A helical minibinder against a pentapeptide repeat protein

The starting design was a 64-residue minibinder that laid its first and third helices across the strands and loops of a pentapeptide repeat-containing protein from Nesterenkonia. All structures and binding effects described here were computed, not measured.

Target sequence: MRPTEAPKLDAPKLRTPRLDQLEIGSAAELQRTGQGDHLILQDADLTGVDLSGGRLTECRLRSVTLAEADLSAASVAESHWERVSAPHLKAPRSTWRDVVIEASRFGVAELYDAGITGLVLRRCKLDLVNLRSAVLSDVLFENCTITELDISGARATRMKFSECTVETLEVGHARFKDVDLRGAQLSRIVGLSGLKGAVISEEQLVQLAPSLAEHLGLVLAG

Starting binder sequence: NKTLEMRQEYYKAALKEFVKYATKLRKKGIPEEEIAKNPRYRDLLAALAWLMFKIKDVEKELEQ

In silico complex, binder last:
Amino acid sequence: MRPTEAPKLDAPKLRTPRLDQLEIGSAAELQRTGQGDHLILQDADLTGVDLSGGRLTECRLRSVTLAEADLSAASVAESHWERVSAPHLKAPRSTWRDVVIEASRFGVAELYDAGITGLVLRRCKLDLVNLRSAVLSDVLFENCTITELDISGARATRMKFSECTVETLEVGHARFKDVDLRGAQLSRIVGLSGLKGAVISEEQLVQLAPSLAEHLGLVLAG
Amino acid sequence: NKTLEMRQEYYKAALKEFVKYATKLRKKGIPEEEIAKNPRYRDLLAALAWLMFKIKDVEKELEQ
Repeated sequence: MRPTEAPKLDAPKLRTPRLDQLEIGSAAELQRTGQGDHLILQDADLTGVDLSGGRLTECRLRSVTLAEADLSAASVAESHWERVSAPHLKAPRSTWRDVVIEASRFGVAELYDAGITGLVLRRCKLDLVNLRSAVLSDVLFENCTITELDISGARATRMKFSECTVETLEVGHARFKDVDLRGAQLSRIVGLSGLKGAVISEEQLVQLAPSLAEHLGLVLAG
Repeated sequence: NKTLEMRQEYYKAALKEFVKYATKLRKKGIPEEEIAKNPRYRDLLAALAWLMFKIKDVEKELEQ
């Protein structure tokens, strides 16, 4: 890359779910079947619901609690989650396609080995996010606060942050293409070898200089 | 330290869930070898391992 050219980045290719005339769903039916199609669940308590290996397609969750729910290997597609909360979102090996999650709060998000194609997180608070070894395409974080985002070993294509705070970003052995970090206020990056290919601003470069120097084995003297 | 305390609280909650689930399996008479292969048991254990790693990472930084 020549230092005088602006980088050419493909932005996330996002599709907003069209959710019209949804049927009213219930926690009891969802627990019984593990399946939701064309449903709205509003003001619902899904605590302890077993959705492992299950499927939510064309669903709207609005003001929903997912405490102790199991979404391991679940598939969530063409869905909109608003005001969803879980102290632990347990979704390892899950699949997410064309999903919008907004105004939501997750303490620990377990998403290791997940497959994500089209995801928007807007106005969310996420404390600890485990995306280790995930495959991500077309992901946008907008107005989010994240304490730790661990994407170690992940492959990310077309990922962007806009007006976000990410205190710690862990990227060891990650592989990036079209990843724009300029919209993330970063305090610390771990695993700098995986940062290759990500786009940062000059301000971020100044902030990361000590981490970069340490990675190269430079000794900082006071 | 609030960062360490937050991770510790998430670990405690995850441990409580893990013990609860493991106890449920044992009360059903499931042998320990089969419990160890149970997907949810393994996922809960993986979550604990990952959280402990994050706790130790912060503890290491605080020792400086």

From the binder's first helix, M6, R7 and Y10 gathered around target D127 and L128, while E17 and K20 paired with target K90 and E68. From the third helix, W50 lay across target L128 to N130, K54 faced an acidic patch, and D43 and E61 paired with target R93 and R188.

The first step combined Y10L and F53R. Binder Y10 had rested against target G107, V108 and D127, hydrogen bonding to the aspartate, while F53 only grazed target R132 and E170. The variant's predicted engagement with the target faded, and the starting design was kept. L10 made a backbone hydrogen bond with target H88 but lost D127, and R53 paired with target D150 and E170 while sitting near R132. Either the missing hydrogen bond or repulsion between the arginines could have been responsible.

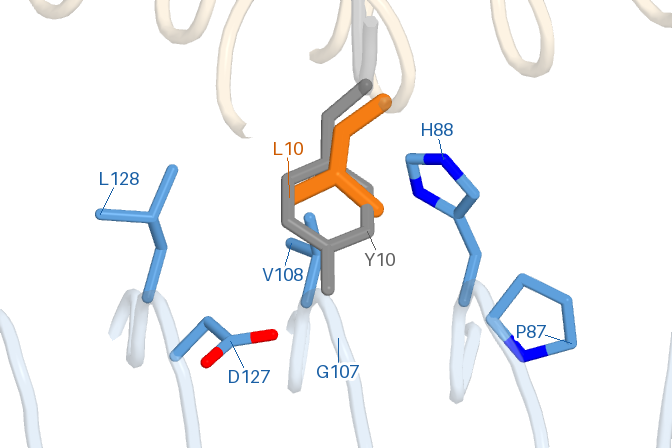
Y10L, with the old side chain in gray, the new one in orange, and target residues including H88, V108 and D127 in blue. Only one of the repeated predictions is pictured each time, with dashes for its possible hydrogen bonds; the discussion ignores those that don't recur across predictions.

The next replacement, E9K, reversed a charge on the first helix at a position with no lasting target contact. The variant was expected to bind more tightly, and it became the best design so far. K9 made no lasting contact either, and binder R40 now lay near the like-charged target K90, so the contacts did not explain the gain. Longer-range attraction to the site's acidic residues was one possibility.

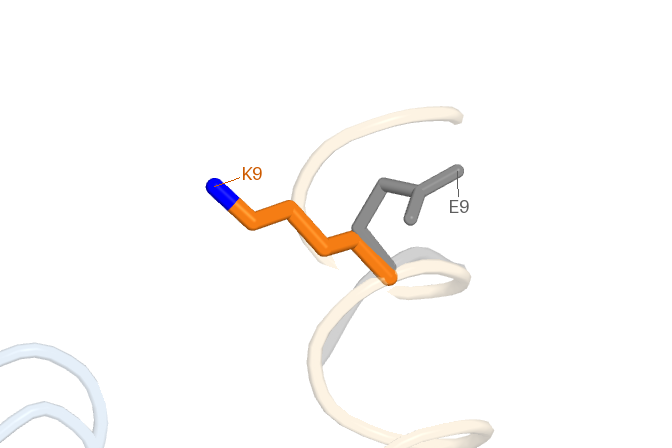
E9K, with no target residue close enough to be drawn.

E61W replaced the third-helix glutamate that had formed a salt bridge with target R188. The substitution enhanced predicted affinity and was carried forward. W61 lay against both R188 and E167 of the target, and binder T3 gained a hydrogen bond to E167. A broad indole ring may have covered these side chains more profitably than an ion pair competing with water.

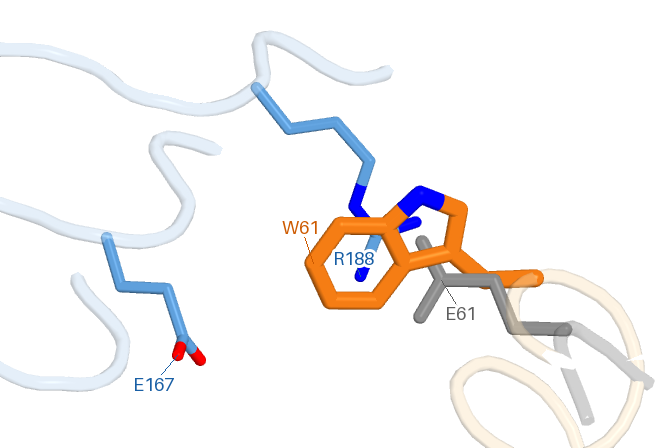
E61W beside target E167 and R188.

E17D and R40M came together. Binder E17 had formed a salt bridge with target K90, and R40, on the third helix, had stood near the same lysine. Swapped into the best design so far, the pair greatly impaired modelled binding and was dropped. D17 kept the bridge and M40 brushed target D70 and S72, but contacts farther away were lost, including the bond from binder T3 to target E167. The binder may have shifted, though neither replacement could be blamed individually.

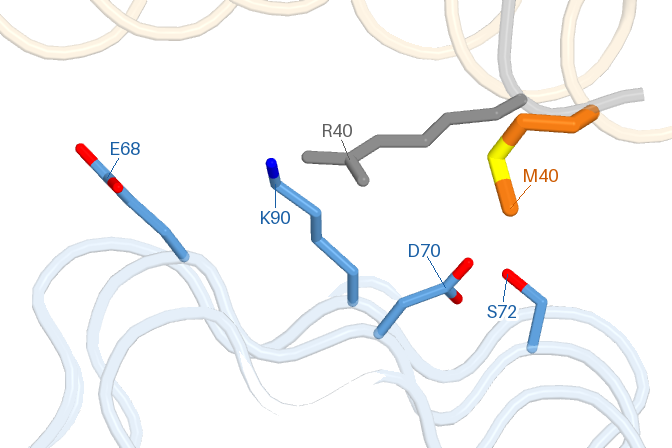
R40M among target E68, D70, S72 and K90.

F53D put an acid in place of the third-helix ring that skimmed target R132 and E170. Grafting it on left the predicted grip about unchanged, and F53 stayed. D53 formed a salt bridge with R132 but also approached E170, so attraction and repulsion may have cancelled.

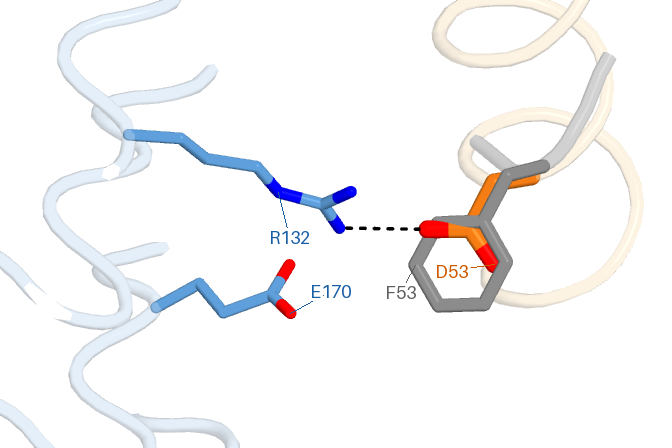
F53D near target R132 and E170.

F53H exchanged the same lightly engaged phenylalanine for a polar ring. Predicted engagement remained steady, and the replacement was not kept. H53 hydrogen bonded to target R132, a bond perhaps worth little more than those both groups could make with water.

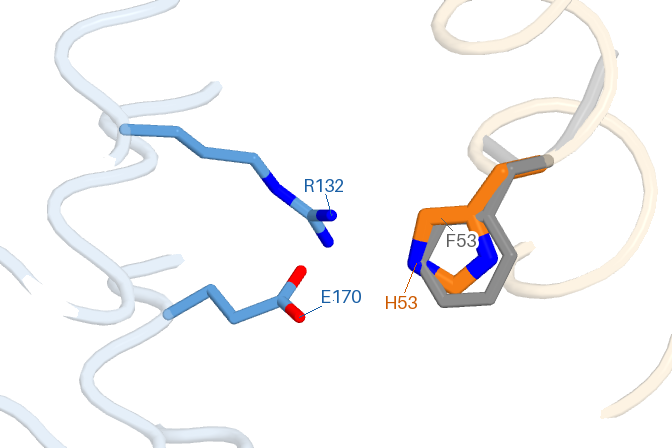
F53H near target R132 and E170.

L51S altered a third-helix leucine that made only glancing contact with target V108 and L128. The variant was expected to bind far more weakly and was set aside. It could not be placed reliably on the target, so no new contacts could be read. The leucine's slight contacts hardly explained so large a loss; it may have supported the binder's fold or sheltered the neighbouring interface in a way that small, polar serine could not.

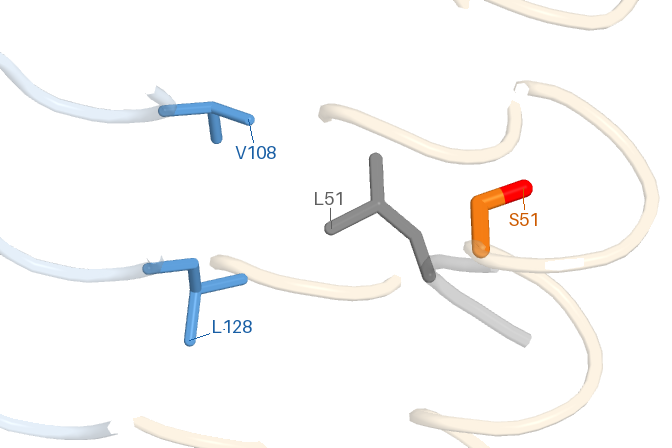
L51S with target V108 and L128.

W50V shrank the tryptophan that spanned target L128, V129 and N130 and hydrogen bonded to D150. The substitution sharply reduced predicted affinity, and W50 was retained. No dependable bound arrangement emerged. Valine has neither the indole's broad face nor its hydrogen bond donor, and it suits helices less well, any of which could have mattered.

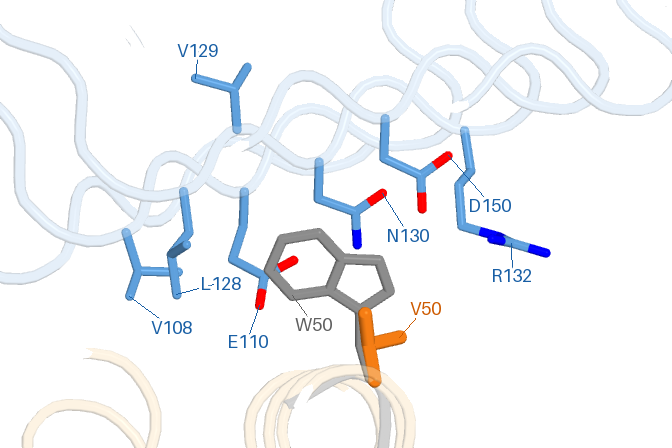
W50V laid onto the earlier design's pose, with target residues including L128, V129, N130 and D150.

T3R and M6T changed the beginning of the first helix, where T3 had hydrogen bonded to target E167 and M6 had leaned on target D127 and T147. Together they did not appreciably alter computed binding, and neither was adopted. R3 formed a salt bridge with E167, whereas T6 scarcely reached D127. A gain may have offset a loss, or both effects may have been small.

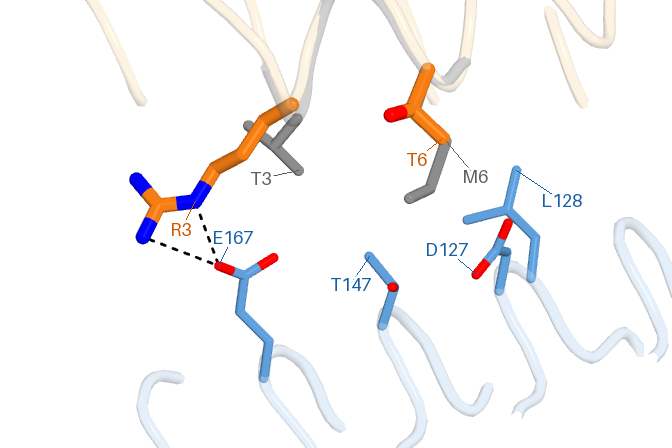
T3R and M6T with target D127, L128, T147 and E167.

T3I removed the hydroxyl group from the threonine that bonded to target E167. This left the modelled grip much as it was, and T3 stayed. I3 rested against E167 without a hydrogen bond, suggesting that the bond was dispensable.

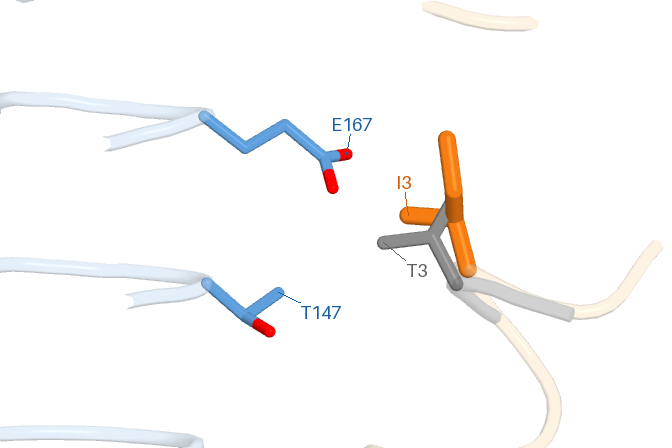
T3I beside target T147 and E167.

Another step joined Y10H with F53E. Binder Y10 had covered target G107, V108, D127 and L128 and hydrogen bonded to D127, while F53 still lay loosely by target R132 and E170. Predicted engagement intensified, making this the best design so far. H10 preserved the tyrosine's contacts, including the bond that leucine had lost, and E53 bridged to R132 while lying near E170. Binder E17 also gained a hydrogen bond to target H88, and K20 a salt bridge with target E68. The neutral result for the similar F53D hinted at a contribution from histidine, but neither replacement was tried alone.

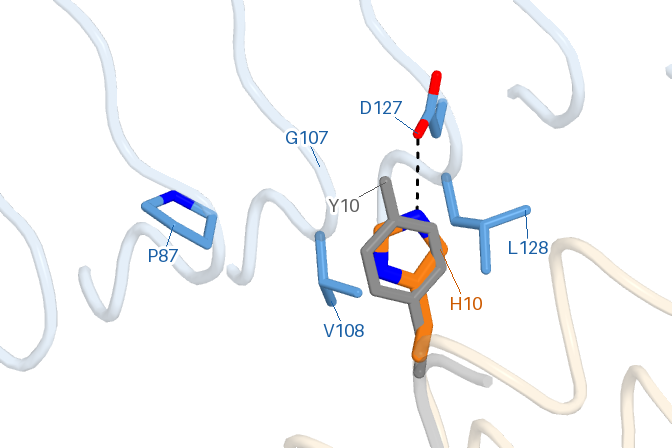
Y10H among target P87, G107, V108, D127 and L128.

P39Q replaced a third-helix proline that had no persistent contact with the target. The variant was expected to bind about as tightly as the best design so far and was not taken forward. Q39 reached target R93, a contact that apparently added little.

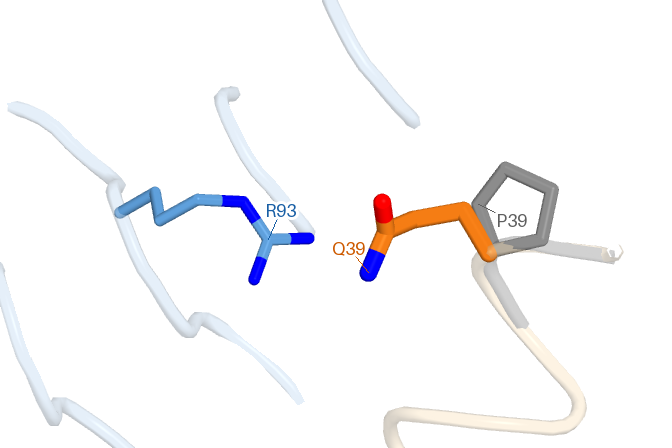
P39Q beside target R93.

P39Q was then paired with N1D, at the binder's amino terminus, where the asparagine, like the proline, had no regular target partner. The combination was neutral with respect to predicted affinity and was not kept. Q39 again met target R93 and D1 remained unengaged, consistent with both positions being peripheral.

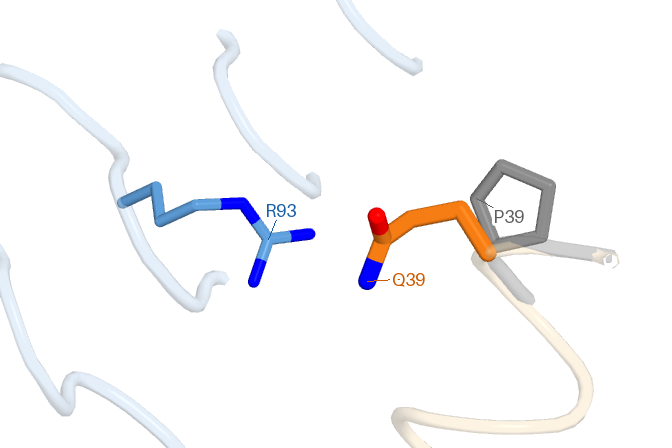
P39Q, from the variant also carrying N1D, beside target R93.

D57R reversed the charge of a third-helix aspartate that paired with target R188 while lying close to target E148. Swapped in, it made no clear difference to modelled binding, and D57 remained. R57 bridged to target E148 and E170 and touched V190, but binder T3 and R7 lost their bonds to target E167, as did binder E17 to target H88. One set of polar interactions seemed to have been traded for another of similar worth.

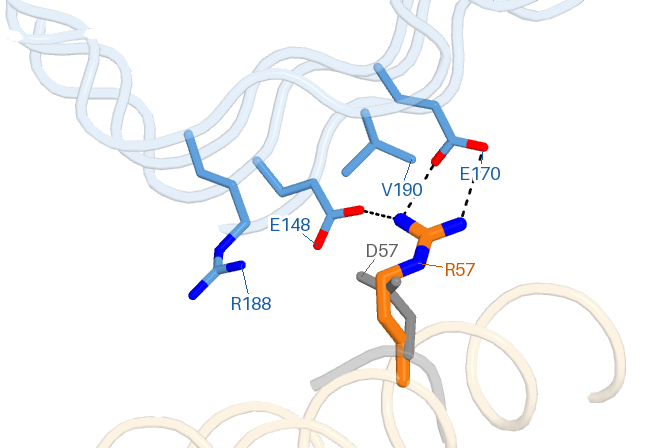
D57R among target E148, E170, R188 and V190.

R7A truncated the first-helix arginine that lay along target L128 and formed salt bridges with E148 and E167, close to R188. The replacement greatly loosened the predicted grip and was rejected. The variant had no trustworthy placement on the target, plausibly because alanine supplied neither the reach to cover L128 nor the charge to meet the acids.

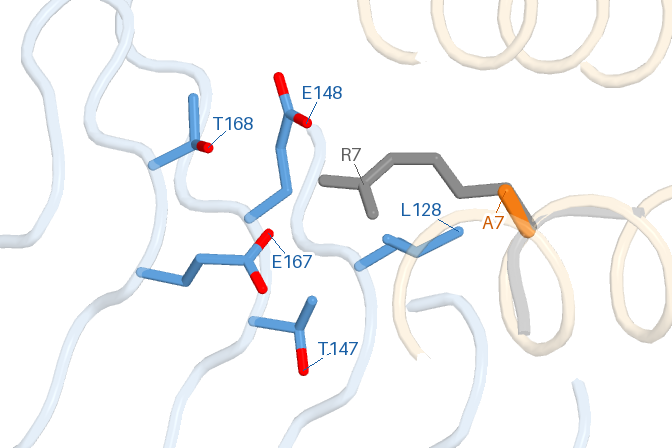
R7A laid onto the earlier design's pose, with target residues including L128, E148 and E167.

The best design overall carried E9K, Y10H, F53E and E61W. It was predicted to bind far better than the starting design, through a confidently modelled interface.

Final binder sequence: NKTLEMRQKHYKAALKEFVKYATKLRKKGIPEEEIAKNPRYRDLLAALAWLMEKIKDVEKWLEQ

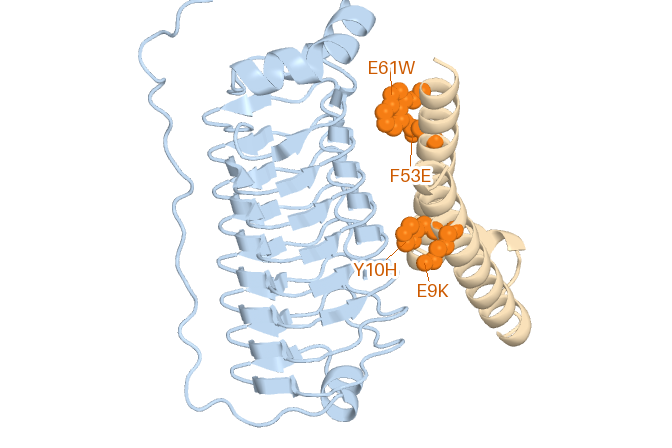
The final complex, with the target in pale blue, the binder in pale orange and the side chains that differ from the start as orange spheres.

Taken together, the predictions favored a binder that covered the patch around target V108 and L128 while satisfying the neighbouring acids. On the binder, this meant a long positive side chain at position 7, a large aromatic hydrogen bond donor at 50 and a hydrophobic residue at 51. They also favored a ring at 10 able to bond to target D127, tryptophan at 61 against target E167 and R188, and lysine over glutamate at 9. Binder positions 3, 39, 53 and 57 tolerated varied chemistry, and a new salt bridge amid mixed charges brought no evident benefit by itself. The changes to avoid were small side chains at 7, 50 and 51, along with the pairings of E17D with R40M and of Y10L with F53R.